# Side-chain changes in a nanobody against a DUF6664 family protein

The target is a DUF6664 family protein from Eubacteriales.

Target sequence: MSYSKDSQDFVLNNLVKRVEELFGEIDSDIATNLLHSNEEYSKLYYRLIEIQQQYPAVQKAVDGEGGVSLNKDEHKALIEYLRVYEETDSMERLEAYFQGHADCMAYLKRISAL

Starting nanobody (the binder), numbered sequentially: QVQLVESGGGLVQAGGSLKVSCAASGRSLSSLDVAWFRQAPGKEREFVSGIYLGDVTLYADSVKGRFTISRDNTKNTVSLQMDSLKPEDTAVYYCAAREYGKRQLTAASSYDYWGQGTQVTVSS

Predicted complex (target, then binder):
């Protein structure tokens, strides 16, 4: 016996909406887990903060409010910021991808579908 | 939907101390970036202090060494302890919050949730 497609669509749509409403917490938990468990990620994350604290002109440039002038050292620091940001973002996306697989496996086991 | 309510404002003499607190409902502040902004009469709203993922804290140069931001996850509050207050600290203080992942740290436009503000007045 199979359930109607309309019933399955209704249940799925409600679940998706609930996940979307809570995704900010899921996203933050992924970053928190990396911060705790991955030394490379942790160093890069704190480097992003450190760059903006050391170079107020870079902080202003990233904020996007008003005009800024960057000397050679500040420009180099901005380039480092952008590279480090991209790397941490990539690590977070990879972690989220695998977390989705792990969550699916855990769910299937909970409902005895494995 | 996050709702933020500030408290603890008041009148204090120069050199004194005051603590303002921001309570949240609808969402845990531990999963959000939280910042204090202030706006003095006739001036633009300016960043004061923020607390970010990993309990990283940031302060505007004008308040470094005098103000301390902290988070209490059990009460779902963020507080700003203000010591050595000066007349120029007189302003309405706003609590603001945003989702993790934004590049900007101090830009008011990058914060999505705002409280109604609490008045801090420092008499000379």
């Amino acid at each position: 016996m199979s359930y109607s497609k309309d019933s399955q669509d209704f249940v799925l749509n409600n679940l998706v909406k609930r996940v979307e409403e809570l995704f900010g917490e899921i996203d933050s938990d992924i970053a928190t887990n990396l911060l705790h468990s991955n030394e490379e990620y942790s160093k890069l994350y704190y480097r992003l903060i450190e760059i903006q604290q050391q170079y107020p002109a870079v902080q202003k440039a990233v904020d996007g409010e008003g005009g800024v002038s960057l000397n050679k050292d500040e420009h180099k620091a901005l380039i480092e910021y952008l590279r480090v940001y991209e790397e941490t973002d990539s690590m977070e996306r990879l972690e989220a991808y695998f977390q989705g697989h792990a969550d699916c496996m855990a769910y299937l086991k909970r409902i005895s579908a494995l | 939907q996050v709702q933020l309510v500030e408290s603890g404002g008041g009148l204090v003499q120069a050199g004194g101390s005051l603590k303002v607190s921001c309570a949240a409902s609808g969402r845990s502040l531990s999963s959000l970036d939280v910042a204090w902004f202030r706006q003095a009469p006739g001036k633009e709203r300016e960043f004061v202090s923020g607390i970010y993922l990993g309990d990283v804290t940031l302060y505007a140069d004008s308040v470094k060494g005098r103000f301390t931001i902290s988070r209490d996850n059990t009460k779902n509050t963020v507080s700003l302890q203000m010591d050595s207050l000066k007349p120029e600290d007189t302003a309405v203080y706003y609590c603001a919050a945003r989702e993790y992942g934004k590049r900007q740290l101090t830009a008011a436009s990058s914060y999505d949730y705002w409280g109604q503000g609490t008045q801090v007045t420092v008499s000379s």

Every structure and binding outcome here is a computed prediction, and none has been measured.

## Round 1: S28D

Should S28D be made, predicted recognition of the target continues about unaltered. In CDR1, binder Ser28 only grazes target Glu25, and the aspartate finds no lasting partner. The pose shifts, trading binder Arg27's salt bridge to target Glu25 for one between binder Asp61 and target Lys60. The starting design remains the template, the best design so far, on which each round is built.

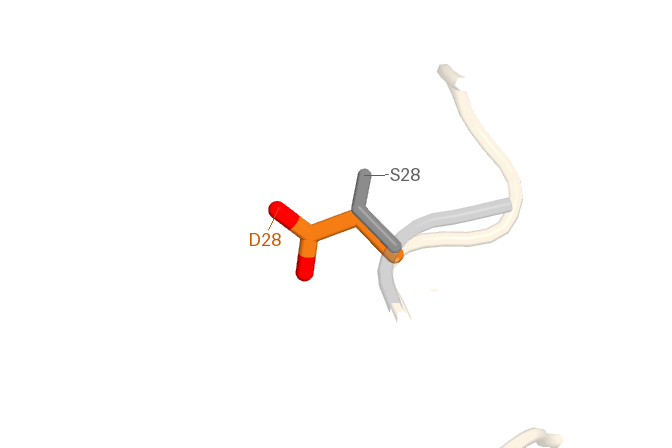
S28D, with the old binder overlaid on the new pose, the old side chain gray and the new one orange; target residues, blue in these close-ups, are too distant to appear. Each close-up shows one of several predicted models, with close polar atoms joined by dashes; the description keeps to bonds found in a majority of the models.

## Round 2: Y52F

Y52F is expected to leave the complex essentially unchanged. Either ring at this CDR2 position makes only marginal contact with target Tyr45, which suggests that the hydroxyl contributes little. The template keeps Tyr52.

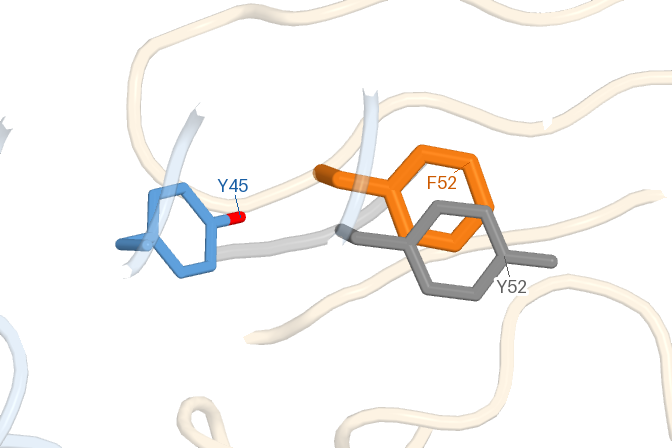
Y52F beside target Tyr45.

## Round 3: Y100D

Under Y100D, predicted affinity goes down. In CDR3, binder Tyr100 rests against target Ala31 and Glu92 and hydrogen-bonds to target Tyr41 and Glu92. The short aspartate bonds to target Ser28 instead. Losing the ring's contacts may contribute, but the pose also shifts and brings binder Glu44 near the like-charged target Glu65, so the cause is uncertain. The change is dropped.

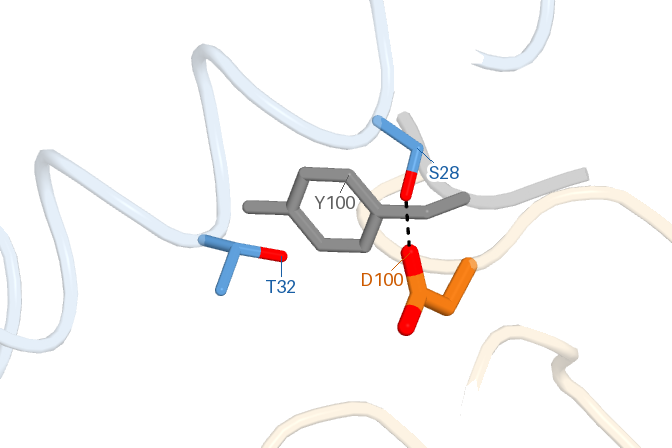
Y100D with target Ser28 and Thr32, the old binder overlaid on the new pose.

## Round 4: Y52I, V56I and L105I

The predicted consequence of Y52I, V56I and L105I is weakened binding. Binder Ile52 and Ile56 both gain contact with target Tyr45. In CDR3, Ile105 reaches target Ile49 but lacks the backbone hydrogen bond that Leu105 makes to target Asp63. The pose moves, and binder Leu53 loses its backbone bond to target Tyr45. The added nonpolar contact apparently fails to offset these losses, and the set is discarded.

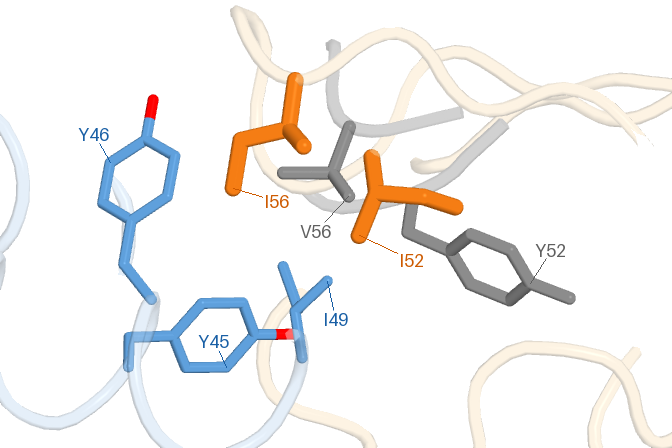
V56I and Y52I with target Tyr45, Tyr46 and Ile49.

## Round 5: L53G and E99Q

Were the binder to take on L53G and E99Q, the predicted result would be a large loss of binding. In the template, Leu53 of CDR2 lies against target Ala31 and Tyr45, while Glu99 of CDR3 only skims target Gly24. The variant cannot be placed reliably on the target. Removing the leucine side chain is the likelier cause, although the pair is not separated. Neither change is kept.

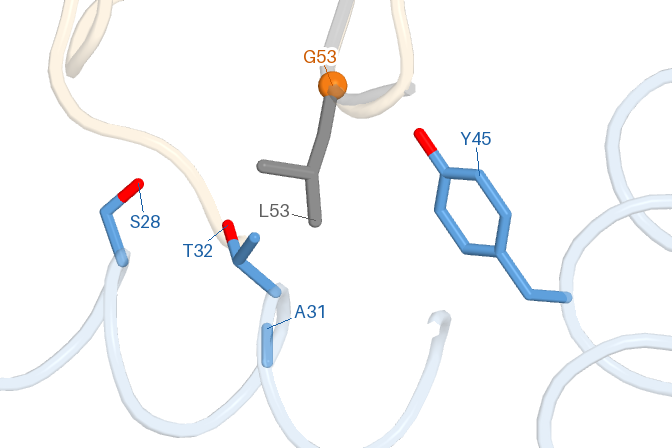
L53G with target Ser28, Ala31, Thr32 and Tyr45, the variant overlaid on the template's pose.

## Round 6: T57S, Y100H and T106A

Should T57S, Y100H and T106A be made, modelled recognition stays much the same. Binder His100 leans on target Ser28, giving up the tyrosine's bonds to target Tyr41 and Glu92. Binder Ser57 gains a backbone hydrogen bond to target Gln53, and Ala106 holds target Asp63 through the backbone in place of the threonine's bond. Tyr100 is thus replaceable in this combination, perhaps through compensation. The template stands.

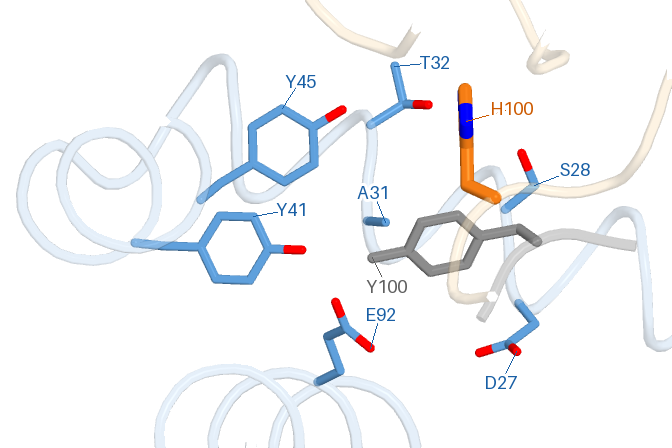
Y100H among target residues including Ser28, Ala31, Tyr41 and Glu92.

## Round 7: V56F and Y100E

V56F and Y100E together are expected to leave the complex about as stable as before. Binder Phe56 adds target Tyr45 to the valine's partners, Tyr46 and Ile49. Binder Glu100 abandons the tyrosine's contacts and hydrogen-bonds to target Ser28 and Thr32 in a shifted pose. An acid at position 100 is therefore not always costly, possibly because the phenylalanine compensates here. Neither change is adopted.

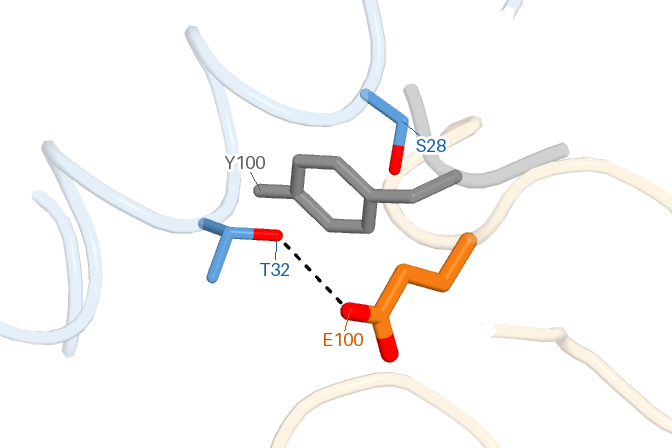
Y100E with target Ser28 and Thr32, the old binder overlaid on the new pose.

## Round 8: R103I

Under R103I, predicted affinity goes up. In CDR3, binder Arg103 lies along target Tyr85 and makes a backbone hydrogen bond to target Tyr81. Isoleucine sits against both rings, while binder Lys102 takes over the bond to Tyr81 and gains contact with target Leu48 and Tyr85. This aromatic patch appears to prefer a compact nonpolar group to a long charged one, even though binder Leu105 loses its hold on target Gln52 and Asp63. R103I enters the template.

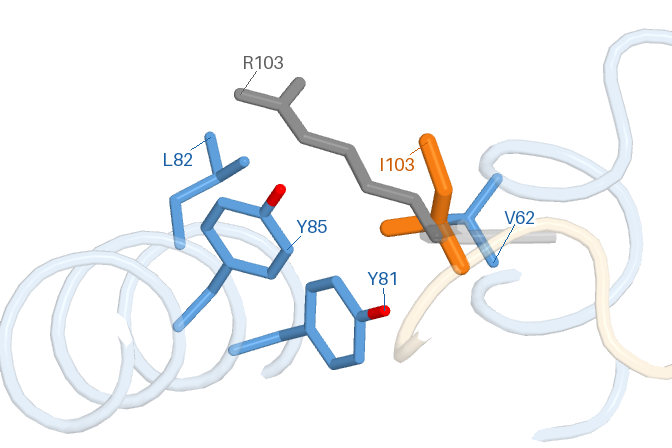
R103I with target Val62, Tyr81, Leu82 and Tyr85.

## Round 9: L53I, L58I and L105F

The computed consequence of L53I, L58I and L105F is strengthened binding. Binder Ile53 retains target Ala31, Leu35 and Tyr45 while releasing Thr32, and position 58 moves from target Gln53 to the nonpolar Ile49. Leu105 has only glancing contacts in the template, whereas Phe105 settles against target Tyr45 and Ile49. Better coverage of this hydrophobic surface is a plausible explanation, but no single change can be credited. All three are carried forward.

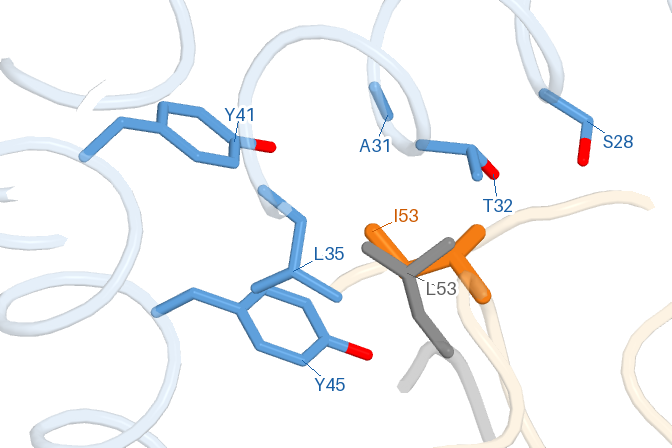
L53I among target residues including Ala31, Thr32, Leu35 and Tyr45.

## Round 10: G54L

Were the binder to take on G54L, a loss of binding would be expected. In CDR2, Gly54 sits at the fringe of target Thr32, Leu35 and His36. Leucine makes fuller contact with target Leu35, His36 and Tyr46, but the adjacent binder Ile53 comes away from target Ala31 and Tyr45. The added bulk seems to displace a more useful neighbor, and Gly54 stays.

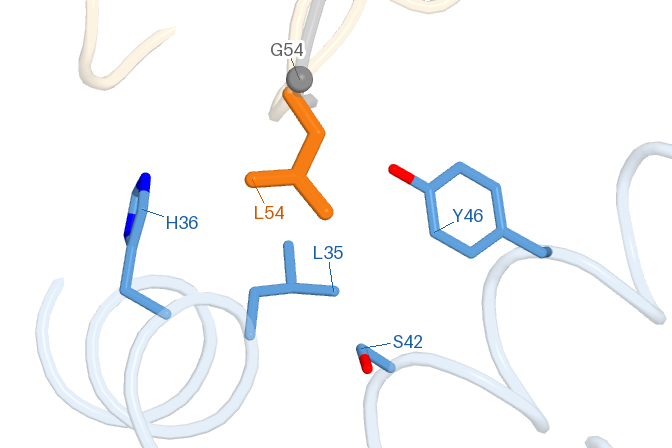
G54L with target Leu35, His36, Ser42 and Tyr46, the old binder overlaid on the new pose.

## Round 11: I53A and Y100R

Should I53A and Y100R be made, predicted recognition deteriorates sharply. Binder Ala53 still meets target Leu35 and Tyr45 but no longer reaches Ala31. Binder Arg100 bonds to target Ser28 and Thr32, forfeiting the tyrosine's contacts with Asp27, Ala31, Tyr41 and Glu92. As in round 5, a smaller residue at 53 accompanies a large decline, though the arginine may share responsibility. The template is retained.

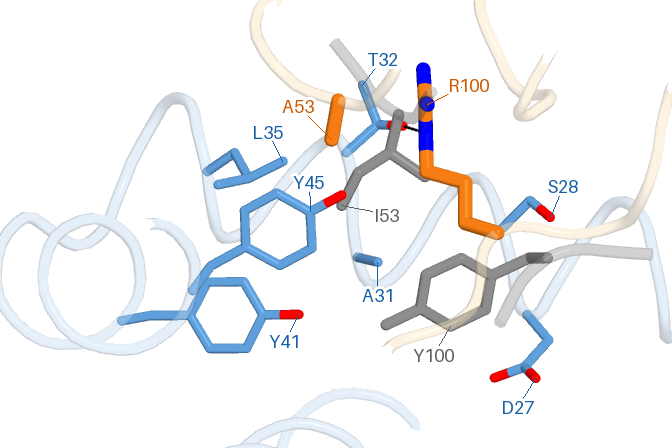
Y100R and I53A among target residues including Ser28, Ala31, Thr32, Leu35 and Tyr45.

## Round 12: G54Y and V56W

G54Y and V56W are expected to weaken the complex greatly. Binder Tyr54 presses against target Leu35 and His36, and Trp56 adds target Ile49 to the valine's Tyr45 and Tyr46. Binder Ile53 again loses target Ala31, and Tyr100 loses target Asp27. The resemblance to round 10 suggests crowding at position 54, with the tryptophan's share unknown. Both are rejected.

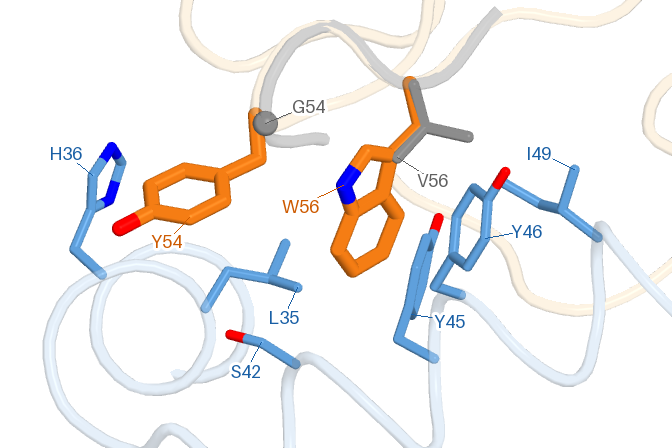
V56W and G54Y near target Leu35, His36, Tyr45, Tyr46 and Ile49, the old binder overlaid on the new pose.

## Round 13: R27K

Under R27K, computed affinity holds roughly steady. Binder Arg27 in CDR1 forms a salt bridge with target Glu25, whereas lysine keeps the charge but merely brushes target Glu21. The bridge appears to be worth little, as is common for ion pairs exposed to water. The template keeps Arg27.

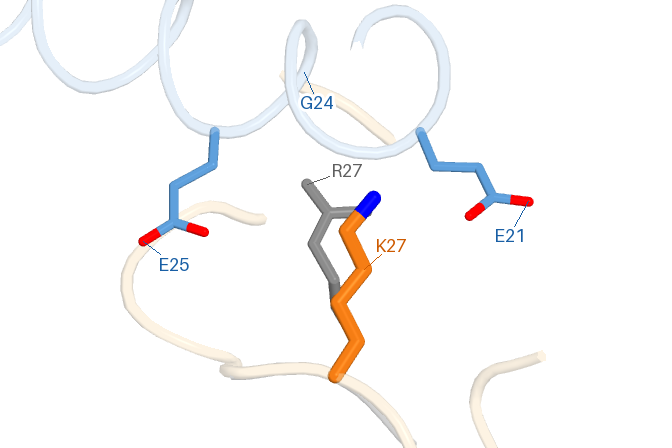
R27K with target Glu21, Gly24 and Glu25.

## Round 14: R27F

The predicted consequence of R27F is largely preserved binding. Phenylalanine removes both the charge and the bridge to target Glu25, and makes no persistent contact of its own. Binder Ser31 gains a backbone hydrogen bond to target Ser28, as it does with Lys27. Position 27 thus seems tolerant, and the template is unchanged.

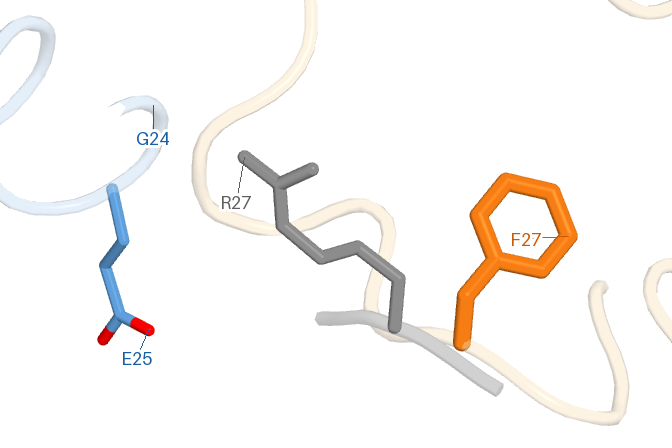
R27F with target Gly24 and Glu25.

## Round 15: I103L, T106S and A107V

Were the binder to take on I103L, T106S and A107V, no appreciable change in binding would be expected. Each CDR3 replacement keeps its predecessor's partners: Leu103 lies against target Tyr81 and Tyr85, Ser106 hydrogen-bonds to target Gln59, and Val107 touches target Asp63. Similar chemistry appears to serve equally well, and the set is not adopted.

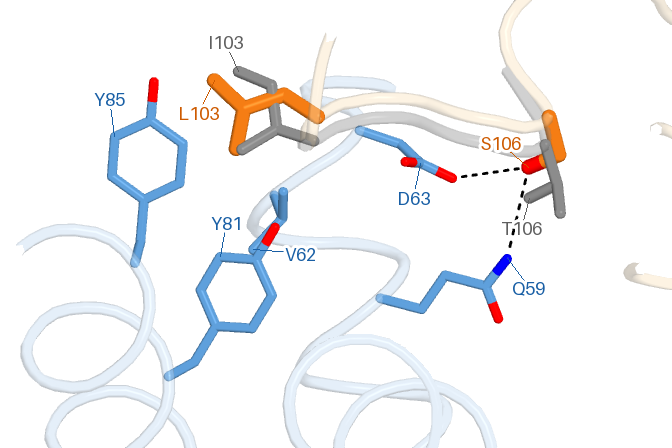
I103L and T106S with target Gln59, Val62, Asp63, Tyr81 and Tyr85.

## Round 16: K102H and T106R

Should K102H and T106R be made, predicted recognition improves. Binder Lys102 has broad contacts, including salt bridges to target Asp89 and Glu92, yet His102 only grazes target Tyr85. Binder Thr106 bonds to target Gln59 alone, while the longer Arg106 hydrogen-bonds to Gln52 and Gln59 and holds Asp63 through the backbone. Binder Gly101 and Ile103 also gain backbone bonds to target Tyr85 and Tyr81, respectively. This polar network may outweigh the lost salt bridges, though the changes are not tested separately. Both join the template.

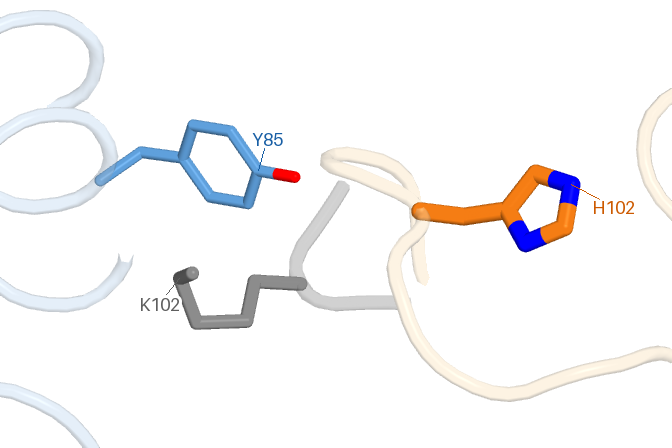
K102H with target Tyr85, the old binder overlaid on the new pose.

## Round 17: S31G and G101S

S31G and G101S are expected to weaken the complex. In CDR1, Gly31 gives up the serine's contact with target Glu25 and its backbone bond to target Ser28. In CDR3, Ser101 loses the glycine's backbone bond to target Tyr85, and binder Ile103 loses its bond to target Tyr81. Glycine at 101 may permit a loop shape that serine disfavors, but either change could be responsible. Neither is kept.

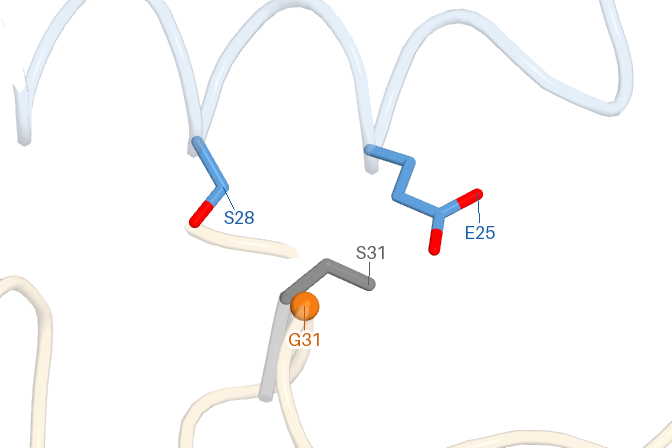
S31G with target Glu25 and Ser28.

## Round 18: S31D and F105Y

Under S31D and F105Y, predicted affinity falls steeply. Binder Asp31 keeps the backbone bond to target Ser28 but places a negative charge near target Glu25 and Asp29. Binder Tyr105 leaves the phenylalanine's site on target Tyr45, Leu48 and Ile49 for the polar Gln52 and Asp63. Charge repulsion and a hydroxyl ill-suited to a nonpolar site are both plausible causes. The pair is discarded.

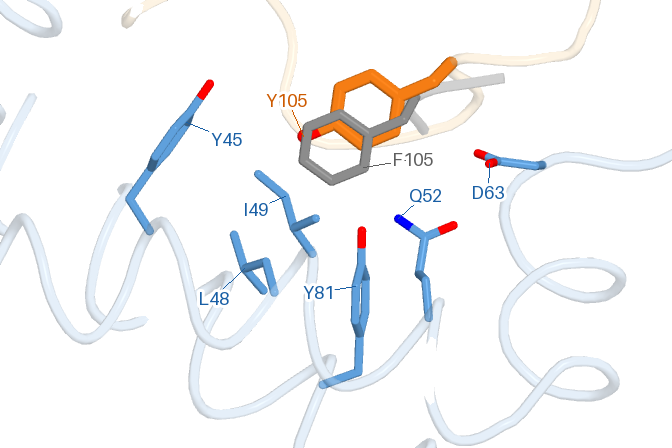
F105Y among target residues including Tyr45, Leu48, Ile49, Gln52 and Asp63.

## Round 19: A107Y

The modelled consequence of A107Y is severely weakened binding. Binder Ala107 rests against target Asp63, and tyrosine adds contact with target Gly64 and a hydrogen bond to Glu65. Elsewhere in CDR3, however, Gly101 and Ile103 lose their backbone bonds to target Tyr85 and Tyr81. Since valine is tolerated in round 15, the much larger ring probably disturbs the seating of the loop. Ala107 stays.

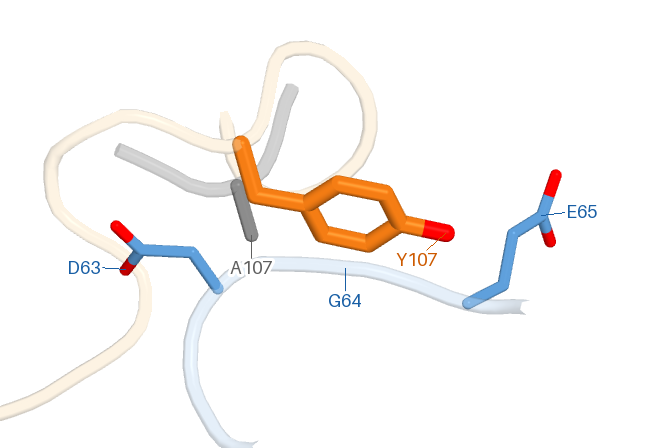
A107Y with target Asp63, Gly64 and Glu65.

## The final design

The best design is the template from round 16, carrying L53I, L58I, K102H, R103I, L105F and T106R. It is predicted to bind far better than the starting nanobody, and its interface is modelled with confidence.

Final sequence: QVQLVESGGGLVQAGGSLKVSCAASGRSLSSLDVAWFRQAPGKEREFVSGIYIGDVTIYADSVKGRFTISRDNTKNTVSLQMDSLKPEDTAVYYCAAREYGHIQFRAASSYDYWGQGTQVTVSS

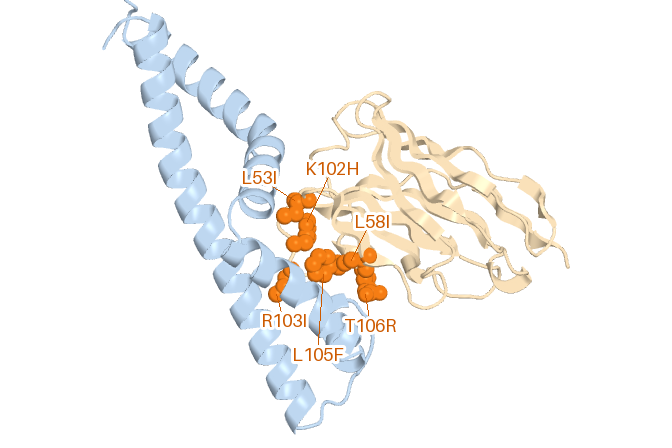
The final complex, with the target pale blue, the binder pale orange and the side chains that differ from the start shown as orange spheres.

## What the predictions favor

The predictions favor nonpolar side chains from CDR2 and CDR3 over the target's helical face. Binder Ile53 covers target Ala31, Leu35 and Tyr45, while Val56, Ile58 and Phe105 together cover target Tyr45, Tyr46, Leu48 and Ile49. Binder position 103 suits isoleucine or leucine against target Tyr81 and Tyr85, and R103I is the only gain traced to a single change.

Polar contacts complete the interface. Arginine at binder position 106, introduced with His102, engages target Gln52, Gln59 and Asp63, and Gly101 supports a backbone bond to target Tyr85. Binder Tyr100 reaches target Tyr41 and Glu92 and is worth keeping, although histidine and glutamate are tolerated in combination with other changes. The salt bridge from binder Arg27 appears dispensable.

The predictions disfavor bulk at binder positions 54 and 107, where new contacts come at the expense of existing ones. On evidence from paired changes only, they also disfavor shrinking residue 53, replacing Gly101, adding a hydroxyl to Phe105, and replacing Ser31 with glycine or with an acid that faces target Glu25 and Asp29.